The target is an HTH myb-type domain-containing protein from Lachnoanaerobaculum.

Target sequence: MKKKKVKQRLWTAEELEVVIDMMKQNKKLSAIADRLNRSYGSVQRKLQYMGKDLWDKSRWCDYVSNSTYNYWTKEELREAKLVLDCGGTMAEAAKKTSHNRNCLSHKINIMGMDFWEERNWDRYVVG

Starting minibinder sequence: SMLEELLDTLEAALDDYRRGRGVKIPPKFVEKIERALRKRRENRPLTEEDKRFVFTYGLYARDAARGEASPDDEDFFESLFQ

All structures and changes in binding described here are computational predictions, untested by experiment.

The first variant carries E48->S and scores below the starting design, which remains the current lead. In helix 3 of the binder, E48 rests against target M113 and forms a salt bridge with target R119, while lying near the like charge of target E117. Serine would relieve that repulsion, but it is short and uncharged. The variant has no reliable binding model, so it is only an inference that the salt bridge and packing outweigh the repulsion.

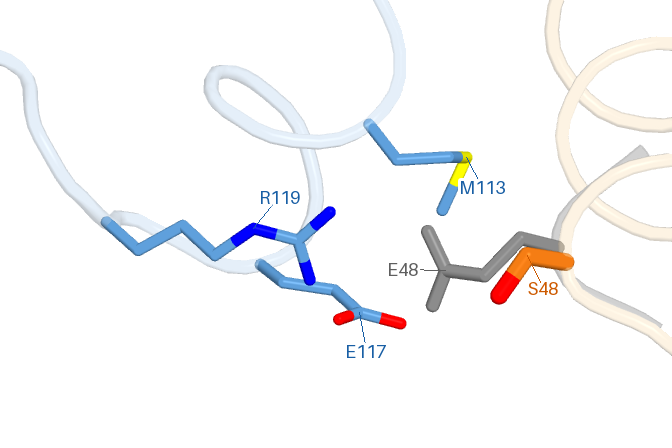
E48->S overlaid on the earlier pose near target M113, E117 and R119, with the old side chain gray, the new one orange and target residues blue. Each close-up shows one of several predicted models, with close polar atoms joined by dashes; some don't hold up in repeat predictions, and the text doesn't count them.

With S70->D and D72->E together, predicted affinity decreases. Both positions lie in the binder loop before helix 4, where S70 grazes target R101 and N102, and D72 hydrogen-bonds to N102. The longer glutamate may misplace that bond, or the added acid may disturb an already acidic loop, but the new contacts cannot be assigned with confidence.

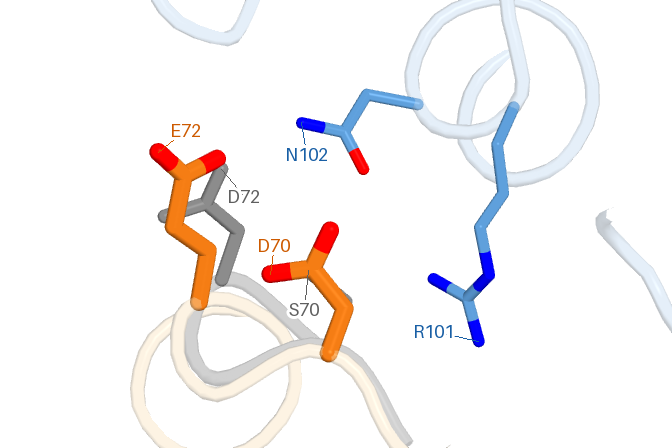
S70->D and D72->E overlaid on the earlier pose, beside target R101 and N102.

Combining L59->Q in helix 3 with F76->V in helix 4 gives a variant that scores below the current lead. Binder L59 lies against target W116, and binder F76 against target H106 and N109. Glutamine brings a polar amide to a hydrophobic contact, while valine has much less reach than a phenyl ring. Either could loosen the packing, although the variant's placement is uncertain.

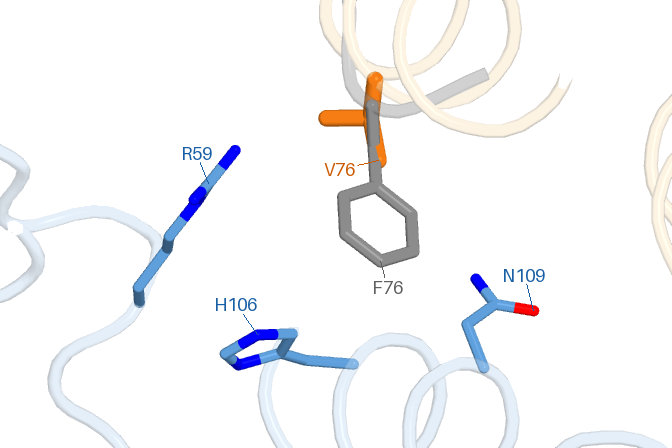
F76->V overlaid on the earlier pose, with target R59, H106 and N109.

The mutations K51->H and R66->I, both in helix 3, decrease predicted affinity sharply. Binder K51 contacts target M113 and pairs with the charge of target E117, while binder R66 hydrogen-bonds to the backbone of target G87. No dependable complex emerges, but a mostly neutral histidine would be a poor salt-bridge partner, and an isoleucine side chain cannot donate a hydrogen bond.

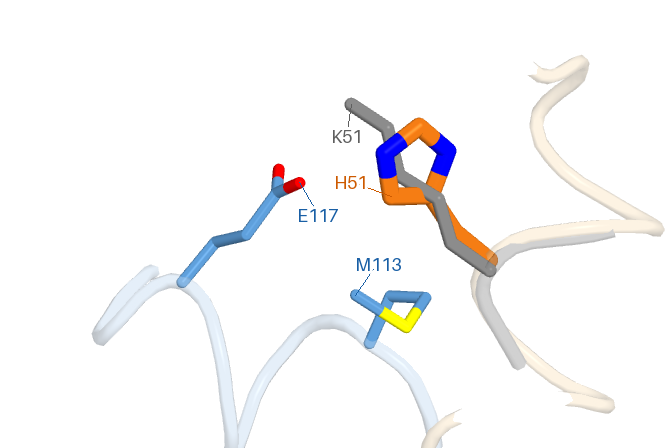
K51->H overlaid on the earlier pose, next to target M113 and E117.

A variant with S70->L and F76->L scores about level with the current lead and is not retained. Binder L70 gives up serine's marginal contacts and finds no stable partner, whereas L76 packs against target H106 and N109 as phenylalanine does. Unless the two mutations offset each other, a sizeable aliphatic side chain seems able to stand in for the ring here.

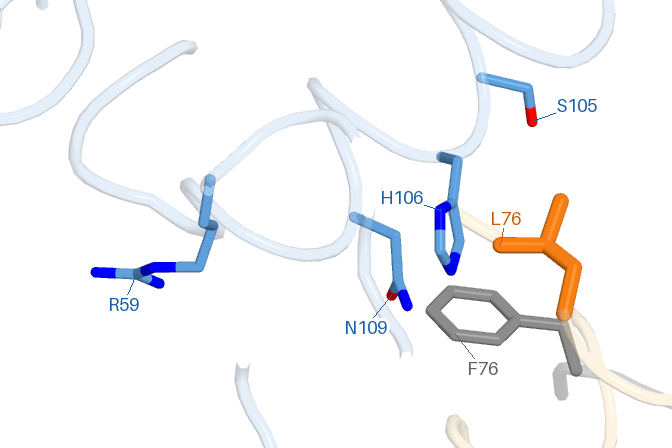
F76->L among target R59, S105, H106 and N109.

On its own, L59->F causes a large decrease in predicted affinity. The binder's leucine sits against target W116, and with phenylalanine in its place the binder can no longer be positioned reliably. Since both residues are hydrophobic, the likely difficulty is shape: a larger, rigid ring may not fit the space beside the tryptophan.

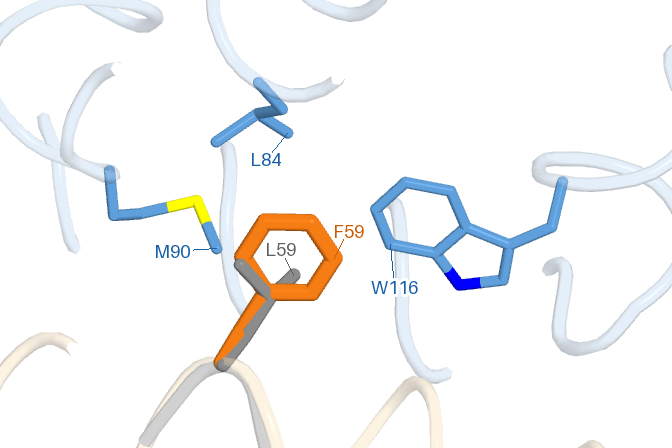
L59->F overlaid on the earlier pose, near target L84, M90 and W116.

When R52->Y is paired with D73->G, the variant scores far below the current lead. In binder helix 3, R52 hydrogen-bonds to the backbone of target N109 and lies across target G112 and M113. In helix 4, D73 forms a salt bridge with target R101 and a hydrogen bond with target S105. Tyrosine lacks arginine's flexibility, and glycine removes the carboxylate and may destabilize the helix. With the bound arrangement unresolved, either mutation could be responsible.

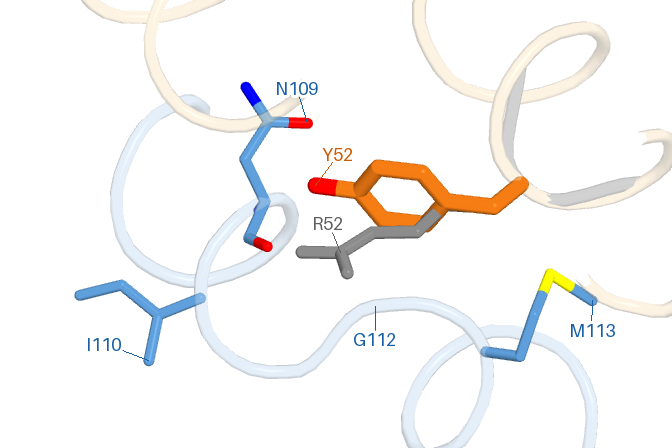
R52->Y overlaid on the earlier pose, with target N109, I110, G112 and M113.

Introducing K51->V with L59->F decreases predicted affinity steeply and leaves no trustworthy model of the complex. Valine cannot reproduce the salt bridge from binder K51 to target E117, and phenylalanine again replaces the leucine facing target W116. Because L59->F alone already incurs a large loss, this variant says little about position 51.

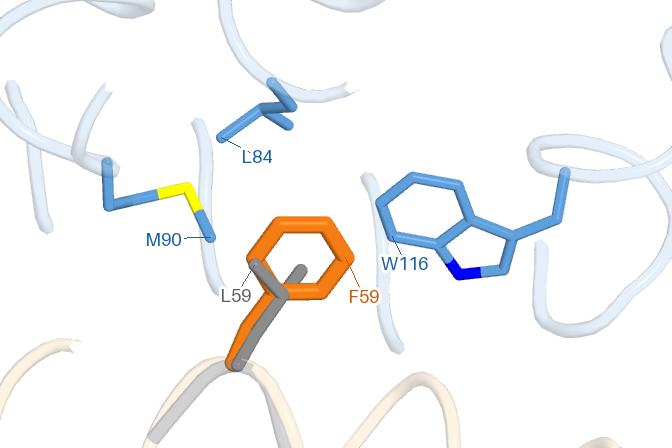
L59->F from this pair, overlaid on the earlier pose beside target L84, M90 and W116.

The single mutation A61->R increases predicted affinity, and this variant becomes the current lead. Position 61 lies in binder helix 3, but neither alanine nor arginine makes a persistent contact with the target. The contacts therefore do not explain the gain, although an indirect effect on the binder's charge or conformation is possible.

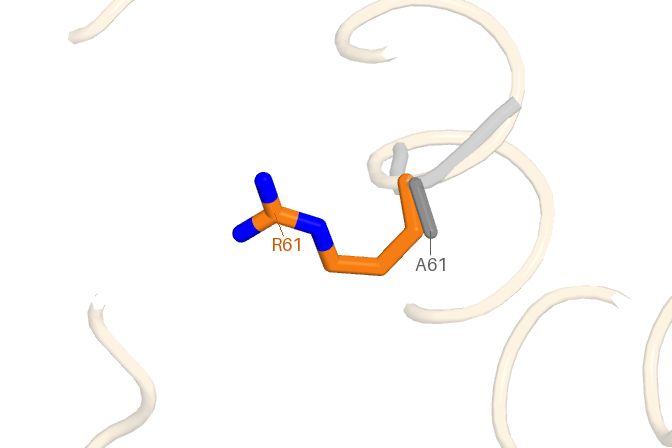
A61->R, with no target residue near enough to be drawn.

Made on this R61 background, R62->M scores far below the current lead. From binder helix 3, R62 hydrogen-bonds to the backbone of target L84 and G88 and rests on target G87. Methionine is also long and flexible but offers no side-chain donors to backbone carbonyls. Its contacts are uncertain, yet the result suggests that this site needs the guanidinium group as well as a long side chain.

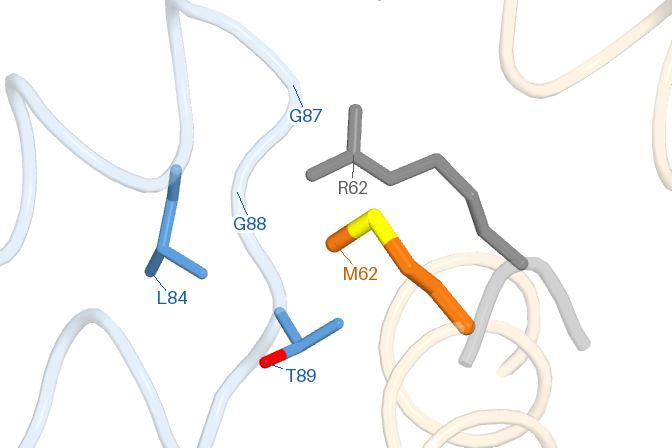
R62->M overlaid on the earlier pose, near target L84, G87, G88 and T89.

Predicted affinity decreases when S70->D is made alone. Whereas the binder's serine only brushes target R101 and N102, aspartate forms a salt bridge with R101, and binder D63 loses its own bridge to that arginine. The new charge pair thus replaces an existing one, which may explain the lack of benefit without fully accounting for the loss.

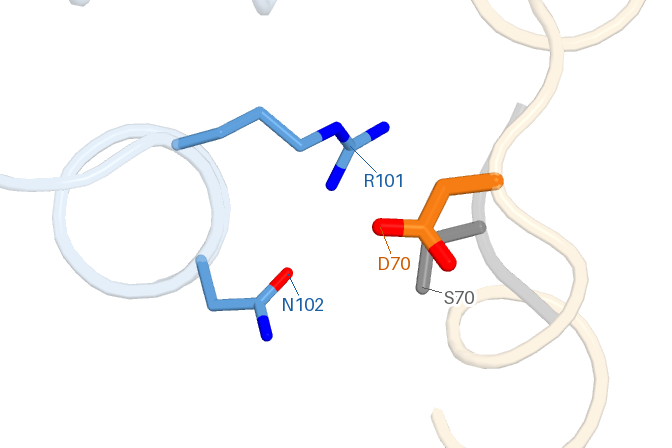
S70->D beside target R101 and N102.

The variant bearing R62->Y and R66->F scores far below the current lead. These helix 3 arginines engage the same stretch of target backbone, R62 bonding to L84 and G88, and R66 bonding to G87 while touching T89. The aromatic variant yields no convincing binding mode. Glycine leaves the target's main chain accessible, and rigid rings are probably poor substitutes for flexible donors that can reach it.

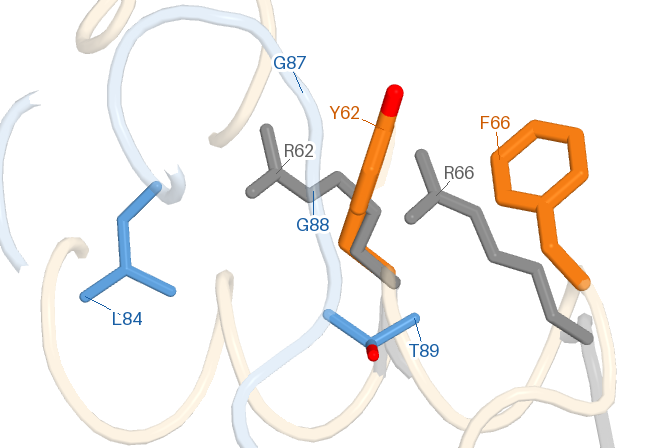
R62->Y and R66->F overlaid on the earlier pose, with target L84, G87, G88 and T89.

With E31->P and S70->E, predicted affinity increases greatly, and both mutations join R61 in a new current lead. Position 31, in binder helix 2, has no lasting target contact before or after. In the loop, E70 only skims target R101, where serine skims both R101 and N102.

The clearer changes occur elsewhere. Binder F76 gains packing against target N102 and S105, and binder R52 exchanges its hydrogen bond to the backbone of target N109 for one to the side chain. R52 also loses contact with target M113, as does binder M2 with target L84. Proline may reshape helix 2, and glutamate may offer a loose attraction to R101 with a geometry different from aspartate's. Neither mutation is tested alone, however, and their own contacts do not explain so large a gain.

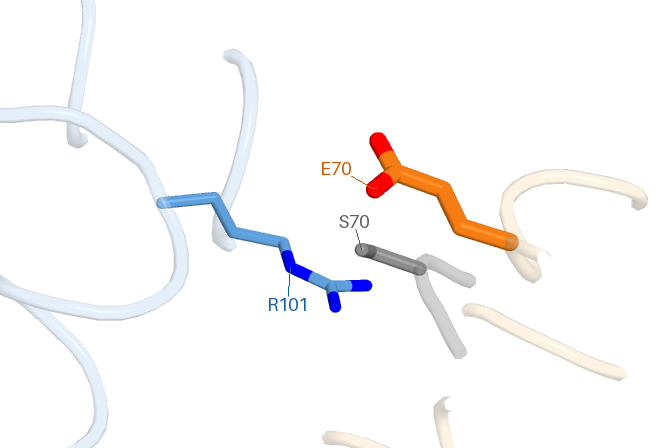
S70->E near target R101, with the old binder superimposed on the new pose.

The F76->Y variant scores far below this new current lead. The binder's phenylalanine packs against target N102 and S105, whereas tyrosine makes only glancing contact with target S105, H106 and N109. Binder T56 loses its hydrogen bond and packing with N109, and binder R52 leaves target G112, although binder M2 and R62 regain contacts with target L84. Given the earlier tolerance of leucine, the added hydroxyl may make the side chain too long or too polar to seat properly.

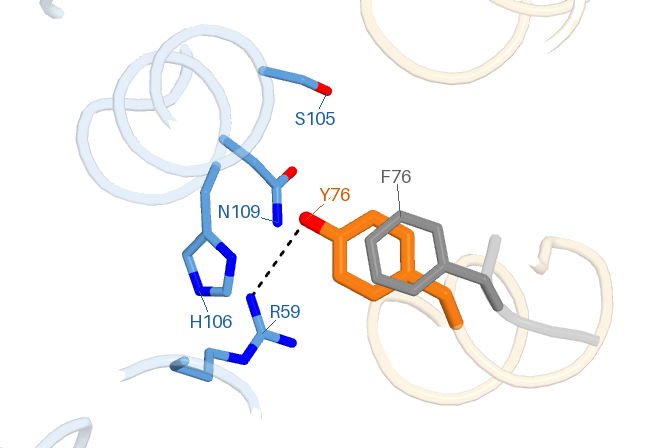
F76->Y with target R59, S105, H106 and N109, the old binder superimposed on the new pose.

Together, L59->N and D73->N produce a large decrease in predicted affinity. The first puts a short polar side chain where the binder's leucine meets target W116, and the second neutralizes the binder aspartate that pairs with target R101. Losing either the hydrophobic contact or the salt bridge could account for the result, but the modelled complex is too uncertain to tell.

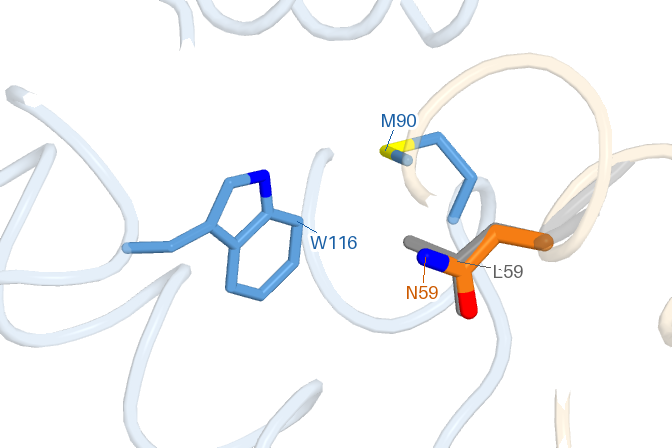
L59->N overlaid on the earlier pose, beside target M90 and W116.

Pairing D73->N with F81->M gives a variant that scores far below the current lead. Binder N73 loses the salt bridge to target R101, and M81, in the binder's terminal loop, loses phenylalanine's faint contact with target N109. Neither finds a steady alternative. Binder R52, T56 and F76 also lose packing against target G112, N109 and N102, respectively. A salt bridge from binder K51 to target E117 and hydrogen bonds to the target backbone at N109 and L84 return, apparently without compensating. The charge at position 73 may help hold helix 4 in place, although it is never changed in isolation.

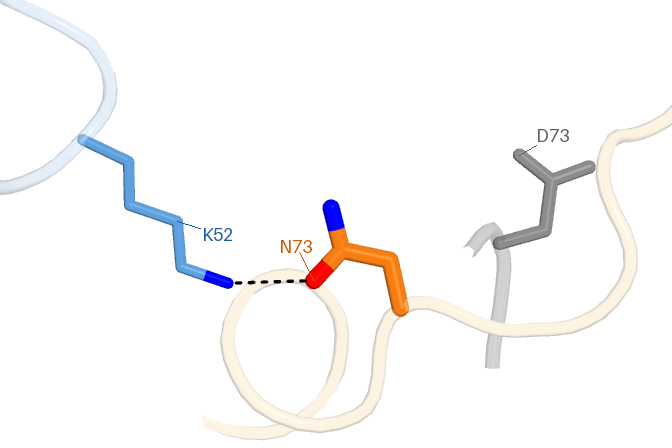
D73->N with target K52, the old binder superimposed on the new pose.

For E48->Q combined with R62->Y, predicted affinity decreases sharply. In the current lead, E48 touches target M113 and pairs with target R119 despite the nearby target E117, while R62 lies on target G87 and bonds to the backbone of target G88. The variant's orientation is unresolved, but glutamine forfeits the charge pair and tyrosine the guanidinium donors, consistent with the earlier losses at both positions.

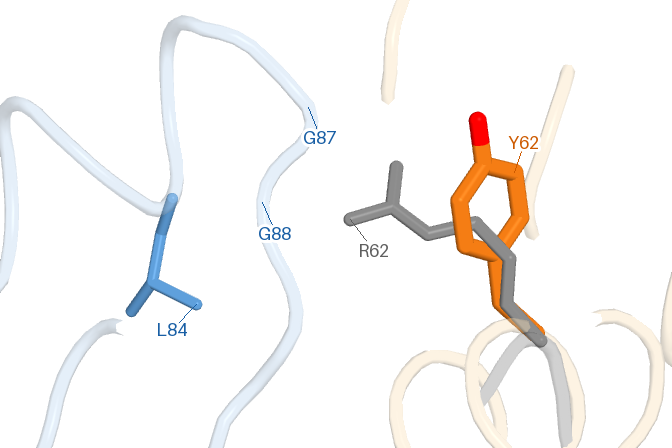
R62->Y overlaid on the earlier pose, near target L84, G87 and G88.

A variant carrying only R52->M scores far below the current lead. Binder R52 hydrogen-bonds to target N109 and packs against both that residue and target G112. Methionine could mimic arginine's nonpolar stem but not its polar tip. Its contacts cannot be established, so the importance of the hydrogen bond or the charge remains an inference.

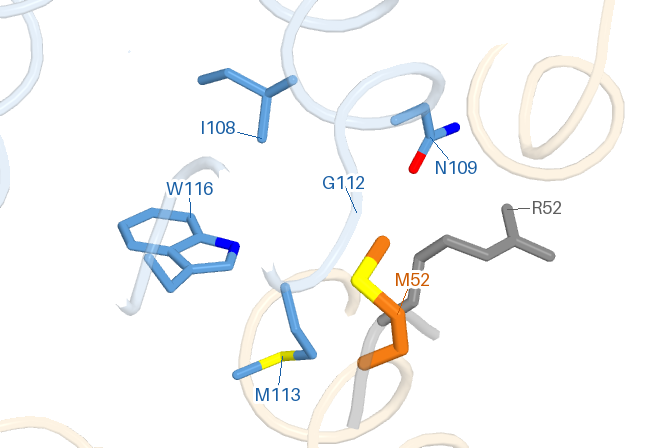
R52->M among target I108, N109, G112, M113 and W116.

The best design overall carries E31->P, A61->R and S70->E, and its predicted affinity is far above that of the starting design.

Final minibinder sequence: SMLEELLDTLEAALDDYRRGRGVKIPPKFVPKIERALRKRRENRPLTEEDKRFVFTYGLYRRDAARGEAEPDDEDFFESLFQ

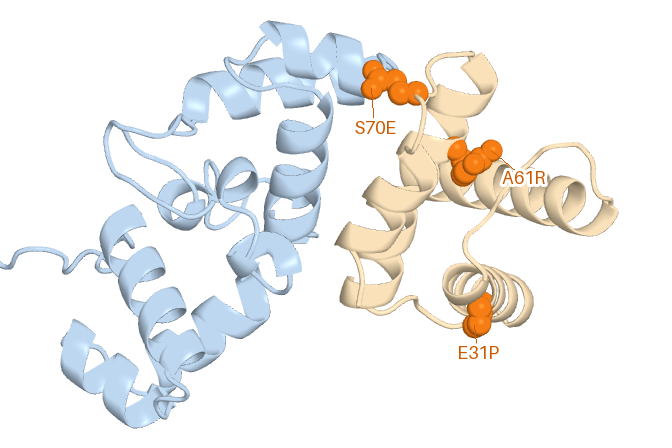
The whole final complex, with the target pale blue, the binder pale orange and side chains that differ from the start as orange spheres.

The predictions favor a binder whose helix 3 combines a hydrophobic center with polar anchors. Binder F55 and L59 cover the target's M113 and W116 patch, with leucine preferred to phenylalanine at 59 and probably to polar residues. Arginine is favored at 52, for target N109, and at 62, for the target backbone around G87 and G88. Paired mutations suggest the same at 66. Binder E48 supplies an acid for target R119, while binder T56 and D63 hydrogen-bond to target N109 and the M90 backbone, respectively.

On helix 4, the predictions point to an acid at 73 facing target R101 and a sizeable nonpolar residue at 76, either phenylalanine or possibly leucine. They disfavor tyrosine at 76, aspartate at loop position 70, and hydrophobic or aromatic replacements for the interface arginines. The favored designs keep these central side chains and vary positions with little or no direct contact with the target.